# Substitutions in a minibinder against an AbiEi antitoxin

The target is an AbiEi antitoxin from Enterobacterales, or possibly one domain of it, a transcriptional regulator of a type IV toxin–antitoxin system. The site comprises an exposed strand and neighboring helices and loops, which a 63-residue minibinder approaches with its own strands.

Target sequence: MNSEKDLKRIMIKEKELTVSCAELADYEVVDAIGKLISFEHVAELFQGLVNLSPRKVQDILERSSSVQANRVFLFLGRYYDHQWVNRVDETRIKLGAGKRQVVEKGRFDERYQITVPEILNVKKR

Starting binder: EEVILKFKGYGAMRVIYEGKRYLIISTPKRDEFIVFYLDENGNPLKKWILPAIDGKINLELLQ

Modelled complex:
Amino acid sequence: MNSEKDLKRIMIKEKELTVSCAELADYEVVDAIGKLISFEHVAELFQGLVNLSPRKVQDILERSSSVQANRVFLFLGRYYDHQWVNRVDETRIKLGAGKRQVVEKGRFDERYQITVPEILNVKKR
Amino acid sequence: EEVILKFKGYGAMRVIYEGKRYLIISTPKRDEFIVFYLDENGNPLKKWILPAIDGKINLELLQ
Repeated sequence: MNSEKDLKRIMIKEKELTVSCAELADYEVVDAIGKLISFEHVAELFQGLVNLSPRKVQDILERSSSVQANRVFLFLGRYYDHQWVNRVDETRIKLGAGKRQVVEKGRFDERYQITVPEILNVKKR
Repeated sequence: EEVILKFKGYGAMRVIYEGKRYLIISTPKRDEFIVFYLDENGNPLKKWILPAIDGKINLELLQ
């Protein structure tokens, strides 16, 4: 939970819910790779995330201290050529140093210095 | 009795309902939800795979 502006309190049938924006929830899914869900499954989800708000993505990634989640989020946005990633200023995001082994066996992505599943690293042109 | 949450998009949603933290994930085909009930540290306590009809999920079924 990063801030109140990323959460909304709604009422359904007199029951209160607190619901995140899509950008925050999708970030949490990326942060959970290897714990809740596989990298490959998250990539399938990201293929359809065409409508994320660049401003919300920027805010969430800037506030995060998770180097691995930041790198994977950006990698997937660029892998699928989503327009929102082109409007993200990476100079304001903590991308850290050194390699991160996100998956045990895969291909190395030079841009974000992470290991990704082999199927993703052979992106077409 | 029914507490229906509708996904208008596709992707994930974090929901706090009756003090419990859920992460709800719409699949790319939008025919299922994957739902995790999470503890305070984000560890999964329980998982469901539920059919998604019109993007709706009944939160009372997550008991």

All complexes are computational models, and every binding outcome is a prediction drawn from them, not a measurement. Each mutant is built on and compared with the reference, the best design up to that point. Substitutions always refer to the binder.

## p.Ile16Thr

Binder Ile16 pairs with target Thr18 through a backbone hydrogen bond. With threonine, the modelled interaction gets much stronger, and this mutant becomes the reference.

The pairing persists, while binder Leu5 and Leu23 now reach target Ile12 and Ala25. Threonine suits an exposed strand and may help the binder settle, but its own contacts do not explain the gain.

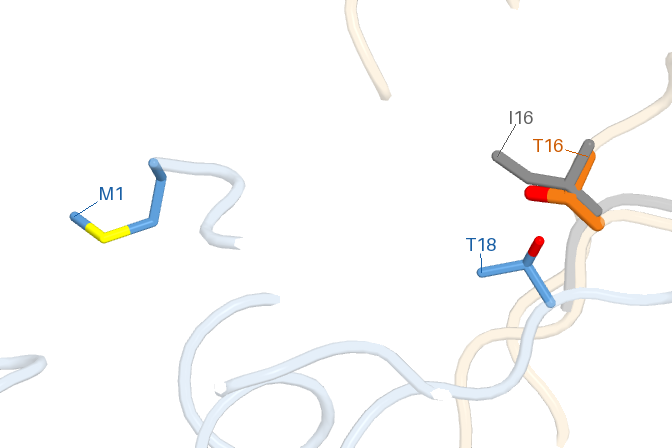
The p.Ile16Thr substitution near target Met1 and Thr18, with the old side chain gray, the new one orange and target residues blue. Here and below, any dashes link polar atoms that lie close in one sampled model; some don't hold up in repeat predictions, and the text doesn't count them.

## p.Leu5Ser

Leu5, on the binder's first strand, rests against target Ile12. The calculation heavily disfavors serine, and leucine stays.

The mutant has no reliably modelled placement. A small polar residue probably cannot cover this hydrophobic patch.

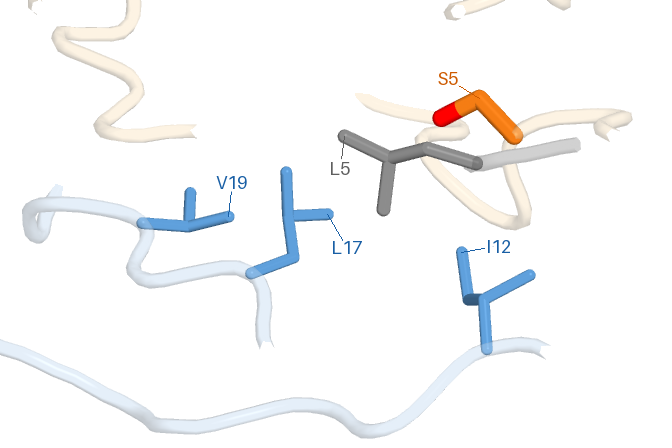
Target Ile12, Leu17 and Val19 around p.Leu5Ser.

## p.Thr27Met

Thr27, on the binder's third strand, makes no consistent target contact. The mutant comes out ahead in the prediction and becomes the reference.

Methionine reaches target His41, Glu44 and Leu45, and binder Tyr10 gains contact with the Glu44 side chain. The longer, flexible residue apparently spans a gap to this helix.

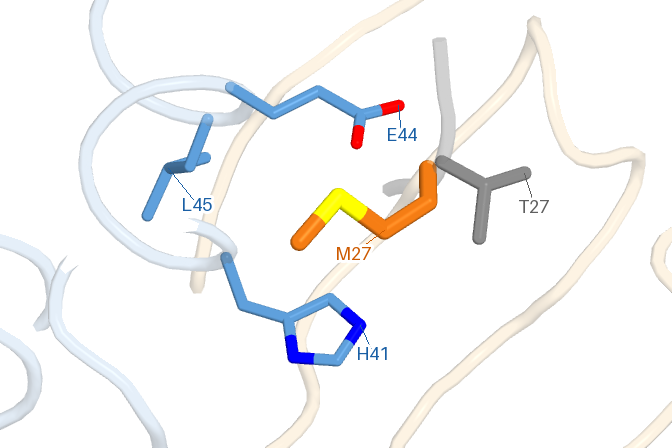
The p.Thr27Met substitution beside target His41, Glu44 and Leu45.

## p.Ala12His

Ala12, on the binder's second strand, sits against target Ala25 and Asp26. Histidine falls far behind in the prediction and is discarded.

The model cannot place this mutant with confidence. The ring is probably too bulky for a position so near the target helix.

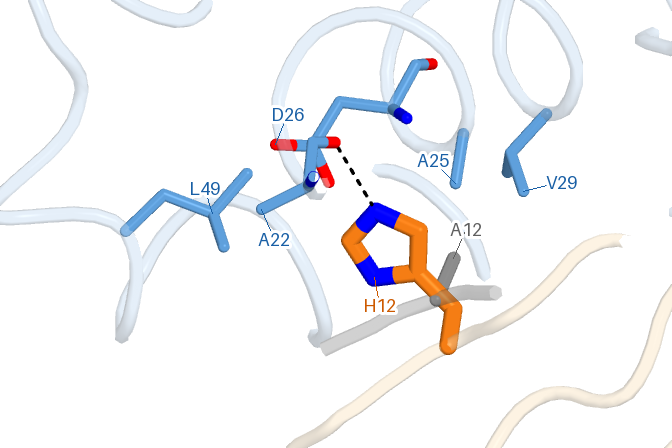
Target Ala22, Ala25, Asp26, Val29 and Leu49 around p.Ala12His.

## p.Tyr17Phe + p.Pro44Glu

Binder Tyr17 lies against target Lys15 and Leu17, and the binder's loop residue Pro44 against target Leu36. The modelled interaction gets stronger, so both substitutions enter the reference.

Phe17 keeps the same partners, whereas binder Glu44 only grazes Leu36. Binder Arg21 gains a salt bridge to target Glu28, and binder Leu38 and Gly42 engage target Leu36 and Lys35. Either a more hydrophobic ring or a relaxed loop could be responsible.

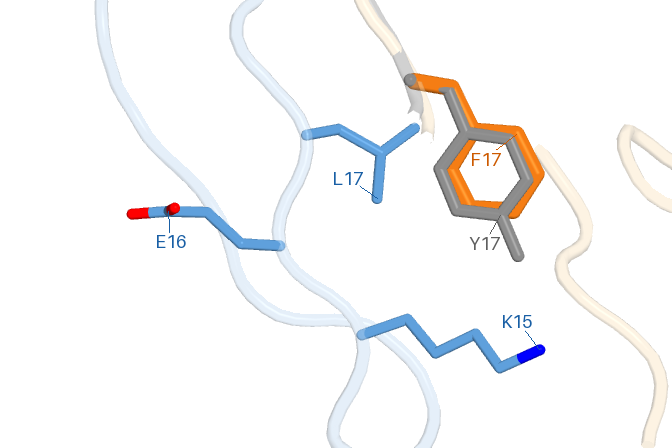
The p.Tyr17Phe substitution beside target Lys15, Glu16 and Leu17.

## p.Leu5Phe + p.Leu38Phe

Binder Leu5 now touches target Leu17, and Leu38, on the fourth strand, touches target Leu36. This pair is strongly disfavored by the calculation, and both leucines remain.

The rings keep those partners and Phe5 adds target Ile12, but binder Val3 loses target Leu17 and binder Tyr10 loses target Glu44. Extra bulk may shift the binder, though neither substitution can be blamed alone.

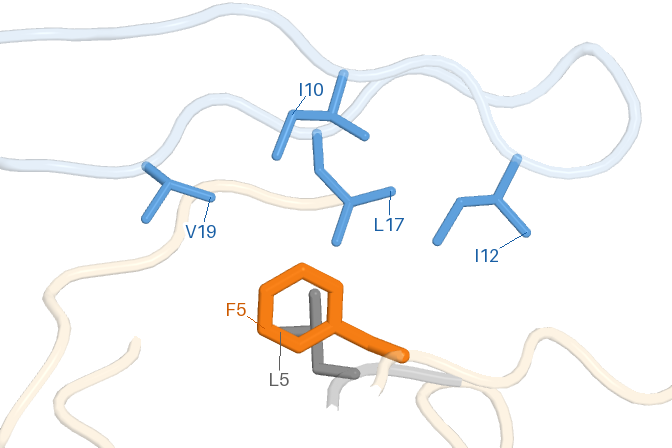
Target Ile10, Ile12, Leu17 and Val19 around p.Leu5Phe.

## p.Glu44Ala

Binder Glu44 has only marginal contact with target Leu36. Alanine leaves the prediction essentially unchanged, and the reference stands.

Alanine is equally peripheral, although the recently gained contacts of binder Arg21, Leu38 and Gly42 disappear. The glutamate side chain therefore seems dispensable.

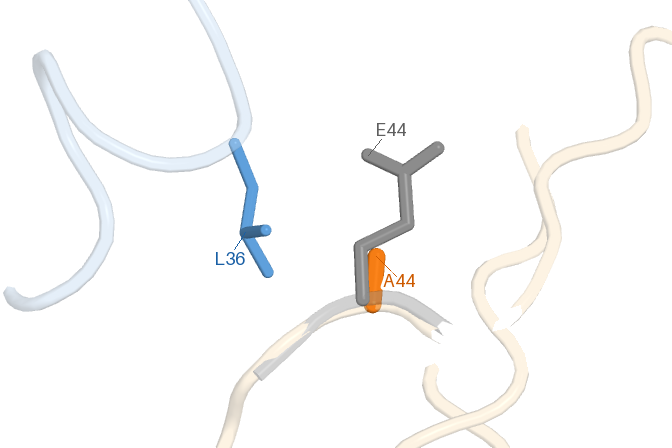
The p.Glu44Ala substitution near target Leu36.

## p.Glu18Lys

Glu18, in a binder loop, forms a salt bridge with target Lys15. The mutant comes out level in the prediction and is not adopted.

Lysine puts like charges close together. That this is tolerated suggests the bridge contributes little, perhaps because water screens the charges.

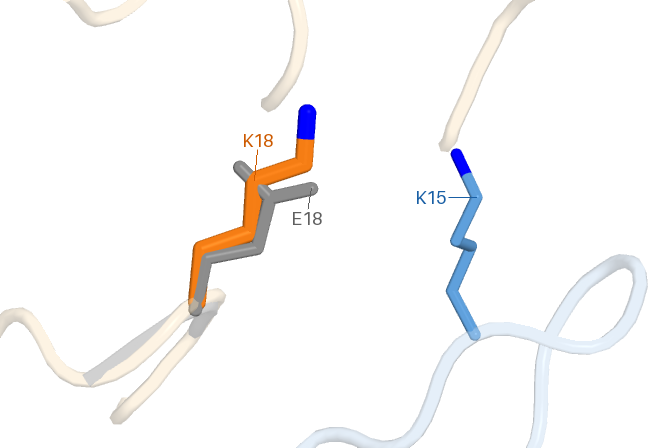
The p.Glu18Lys substitution near target Lys15.

## p.Glu2Asp + p.Ala12Gln

Binder Glu2 brushes target Lys13, while Ala12 meets target Ala25 and Asp26. The modelled interaction gets much weaker, and neither substitution is kept.

Asp2 remains peripheral. Gln12 hydrogen-bonds to the backbone of target Ala22 and adds contacts with Val29, Leu45 and Leu49, while binder Tyr10 loses target Gly48. Given the histidine result, crowding at position 12 is the likelier cause, despite the added contacts.

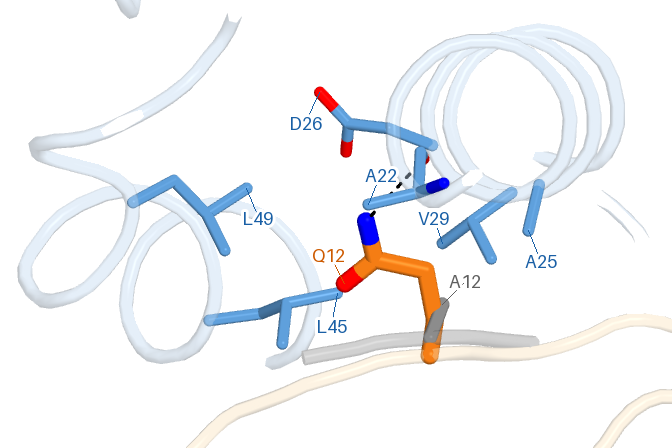
Target Ala22, Ala25, Asp26, Val29, Leu45 and Leu49 around p.Ala12Gln.

## p.Val15Ile

Val15, on the binder's second strand, contacts target Leu17 and Val19. The calculation shows no clear preference, so valine stays.

Isoleucine retains only Val19, and the extra carbon seems to offer no better fit.

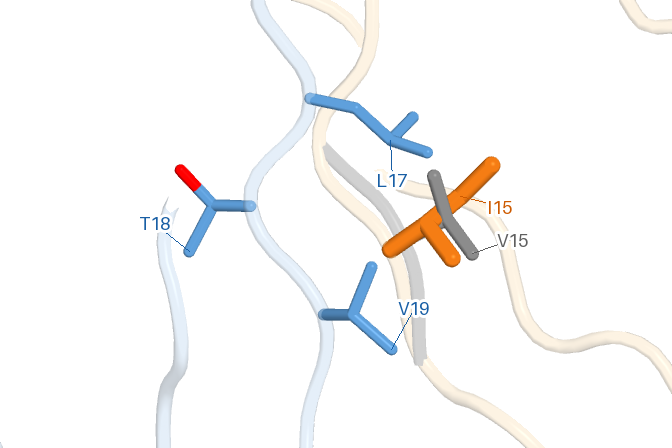
The p.Val15Ile substitution opposite target Leu17, Thr18 and Val19.

## p.Ile34Phe + p.Glu60Asp

Ile34, on the binder's fourth strand, scarcely reaches target Ile37, and binder Glu60 forms a salt bridge with target Lys15. Predicted binding is about the same, and the reference is retained.

Phe34 lies against target Ile37 and His41, and Asp60 preserves the bridge. The added surface may be too peripheral to matter.

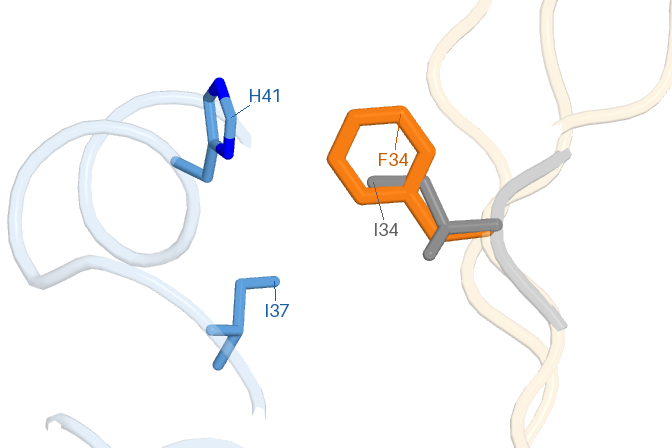
The p.Ile34Phe substitution beside target Ile37 and His41.

## p.Glu1Asp + p.Gly42Asn

Binder Glu1 has no lasting target contact, and the backbone of Gly42 hydrogen-bonds to target Lys35. The modelled interaction holds steady, and the pair is set aside.

Asp1 stays unengaged, and Asn42 keeps the bond, presumably because it needs no particular side chain.

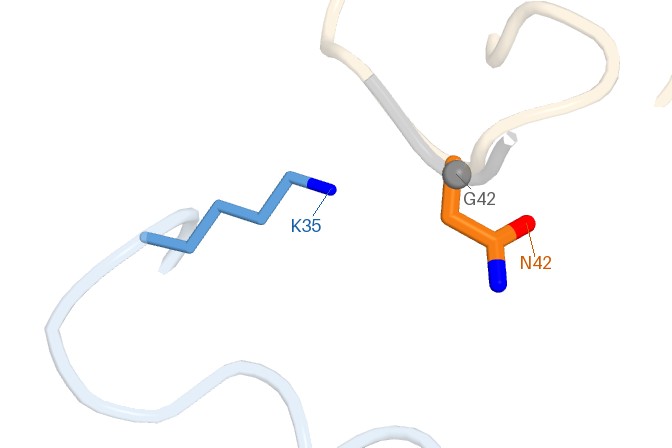
The p.Gly42Asn substitution near target Lys35.

## p.Ile34Tyr

Binder Ile34 again starts at the fringe of target Ile37. Tyrosine is neither favored nor disfavored by the calculation, and isoleucine remains.

Tyr34 touches target His41 and hydrogen-bonds to it. As with phenylalanine, more contact at this edge appears to add little.

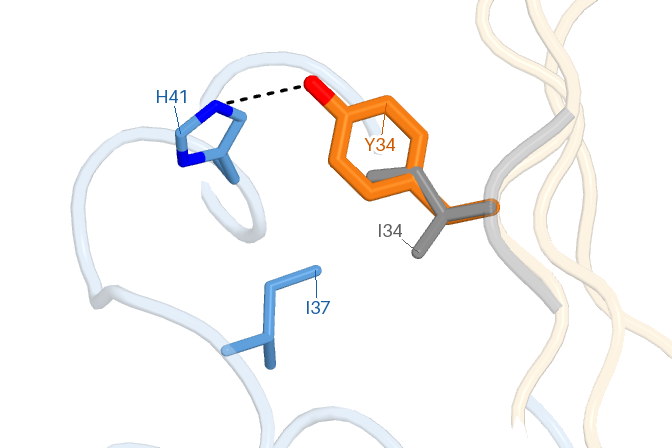
Target Ile37 and His41 beside p.Ile34Tyr.

## p.Tyr10Pro

Tyr10, in a binder loop, covers target Glu44, Leu45 and Gly48 and hydrogen-bonds to Glu44. The mutant roughly ties with the reference in the prediction and is not kept.

Proline contacts only Gly48. Loop stiffening might offset the losses, but the contacts alone do not explain the tolerance.

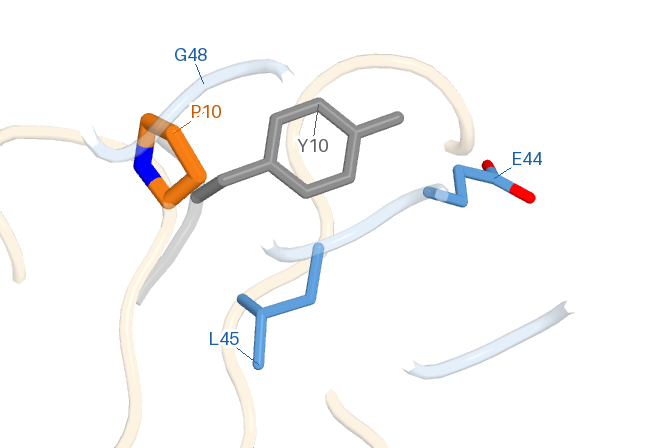
The p.Tyr10Pro substitution near target Glu44, Leu45 and Gly48.

## p.Arg14Tyr + p.Glu44Val

Arg14, on the binder's second strand, hydrogen-bonds to target Met1, Asn2 and Ser20 and forms a salt bridge with Glu28. Binder Glu44 skims target Leu36. The mutant comes out far behind in the prediction and is dropped.

Tyr14 keeps the backbone bonds to Ser20 and lies against target Ser20, Ala25 and Glu28, while Val44 meets Leu36. The bonds to Met1 and Asn2 vanish, as do the bridges from binder positions 14 and 21 to Glu28. These polar losses are a plausible cause, though valine may contribute.

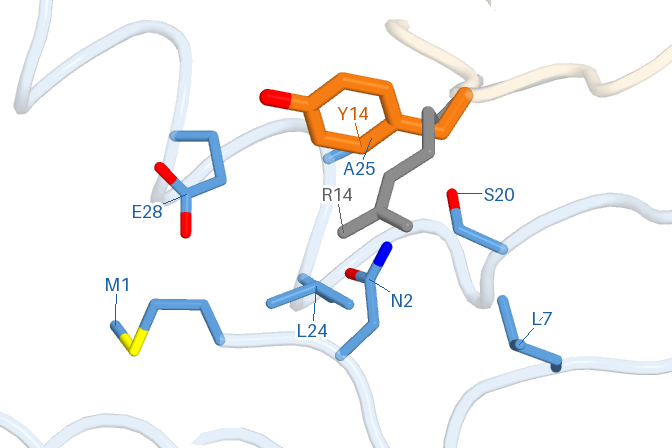
Target Met1, Asn2, Leu7, Ser20, Leu24, Ala25 and Glu28 around p.Arg14Tyr.

## p.Arg14Phe

Here binder Arg14, with its bonds to target Met1, Asn2, Ser20 and Glu28, is replaced alone. The modelled interaction gets weaker, and arginine stays.

Phenylalanine makes the same contacts as tyrosine, and the same polar links are lost. A neutral ring apparently cannot replace a positive hydrogen-bond donor beside Glu28.

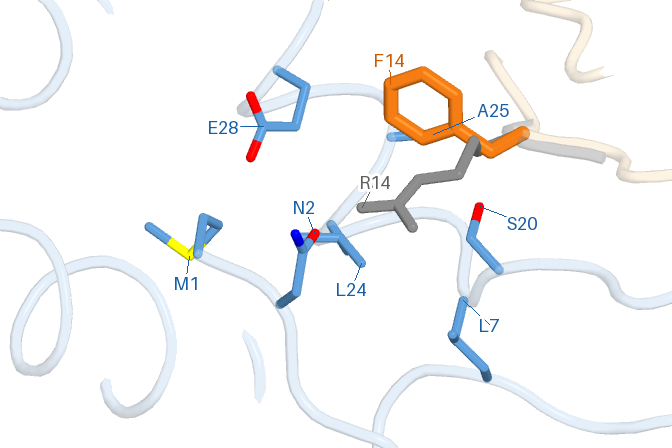
The p.Arg14Phe substitution among target Met1, Asn2, Leu7, Ser20, Leu24, Ala25 and Glu28.

## p.Met27Leu + p.Asn43Tyr

Binder Met27 contacts target His41, Glu44 and Leu45, and the binder's loop residue Asn43 hydrogen-bonds to target Lys35. The prediction hardly moves, leaving the reference in place.

Leu27 keeps Glu44 and Leu45 but misses His41, and Tyr43 rests against Lys35 without the bond. Leucine may suffice at position 27, unless the two effects cancel.

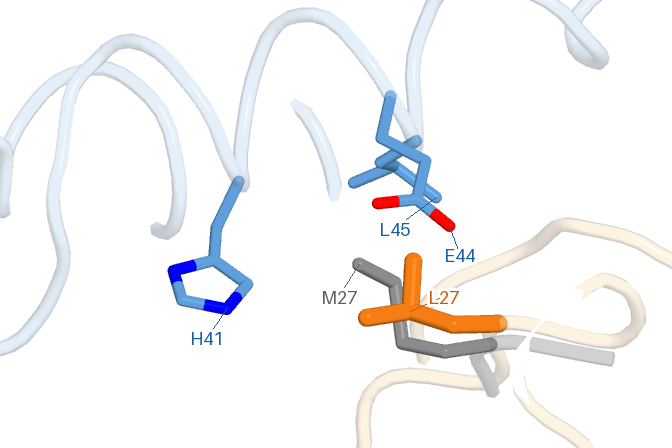
Target His41, Glu44 and Leu45 beside p.Met27Leu.

## The final design and what the target favors

The best design carries p.Ile16Thr + p.Tyr17Phe + p.Thr27Met + p.Pro44Glu. It comes out far ahead of the start in the prediction, with a confidently modelled interface.

Final binder: EEVILKFKGYGAMRVTFEGKRYLIISMPKRDEFIVFYLDENGNELKKWILPAIDGKINLELLQ

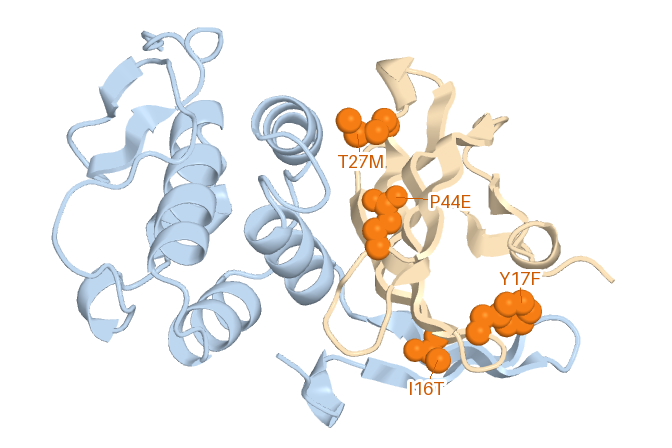
The final complex, with the target pale blue, the binder pale orange and side chains differing from the start as orange spheres.

The predictions favor a binder strand paired with target Thr18 and Ser20, carrying threonine rather than isoleucine at position 16, arginine at 14 to meet target Glu28, and a small alanine at 12 against the helix. Hydrophobic binder residues Val3, Leu5, Val15 and Phe17 cover target Leu17 and its neighbors, while a long nonpolar side chain at 27 reaches target Glu44 and Leu45. Binder Leu23 and Ile25 cover target Val29, and Phe36 and Leu38 cover target Leu36.

The calculation disfavors bulk at binder position 12, serine at 5, aromatic rings at 14, and phenylalanine at 5 and 38 together. Positions 10, 18, 34 and 44 tolerate single substitutions, and extra contacts alone do not ensure stronger predicted binding.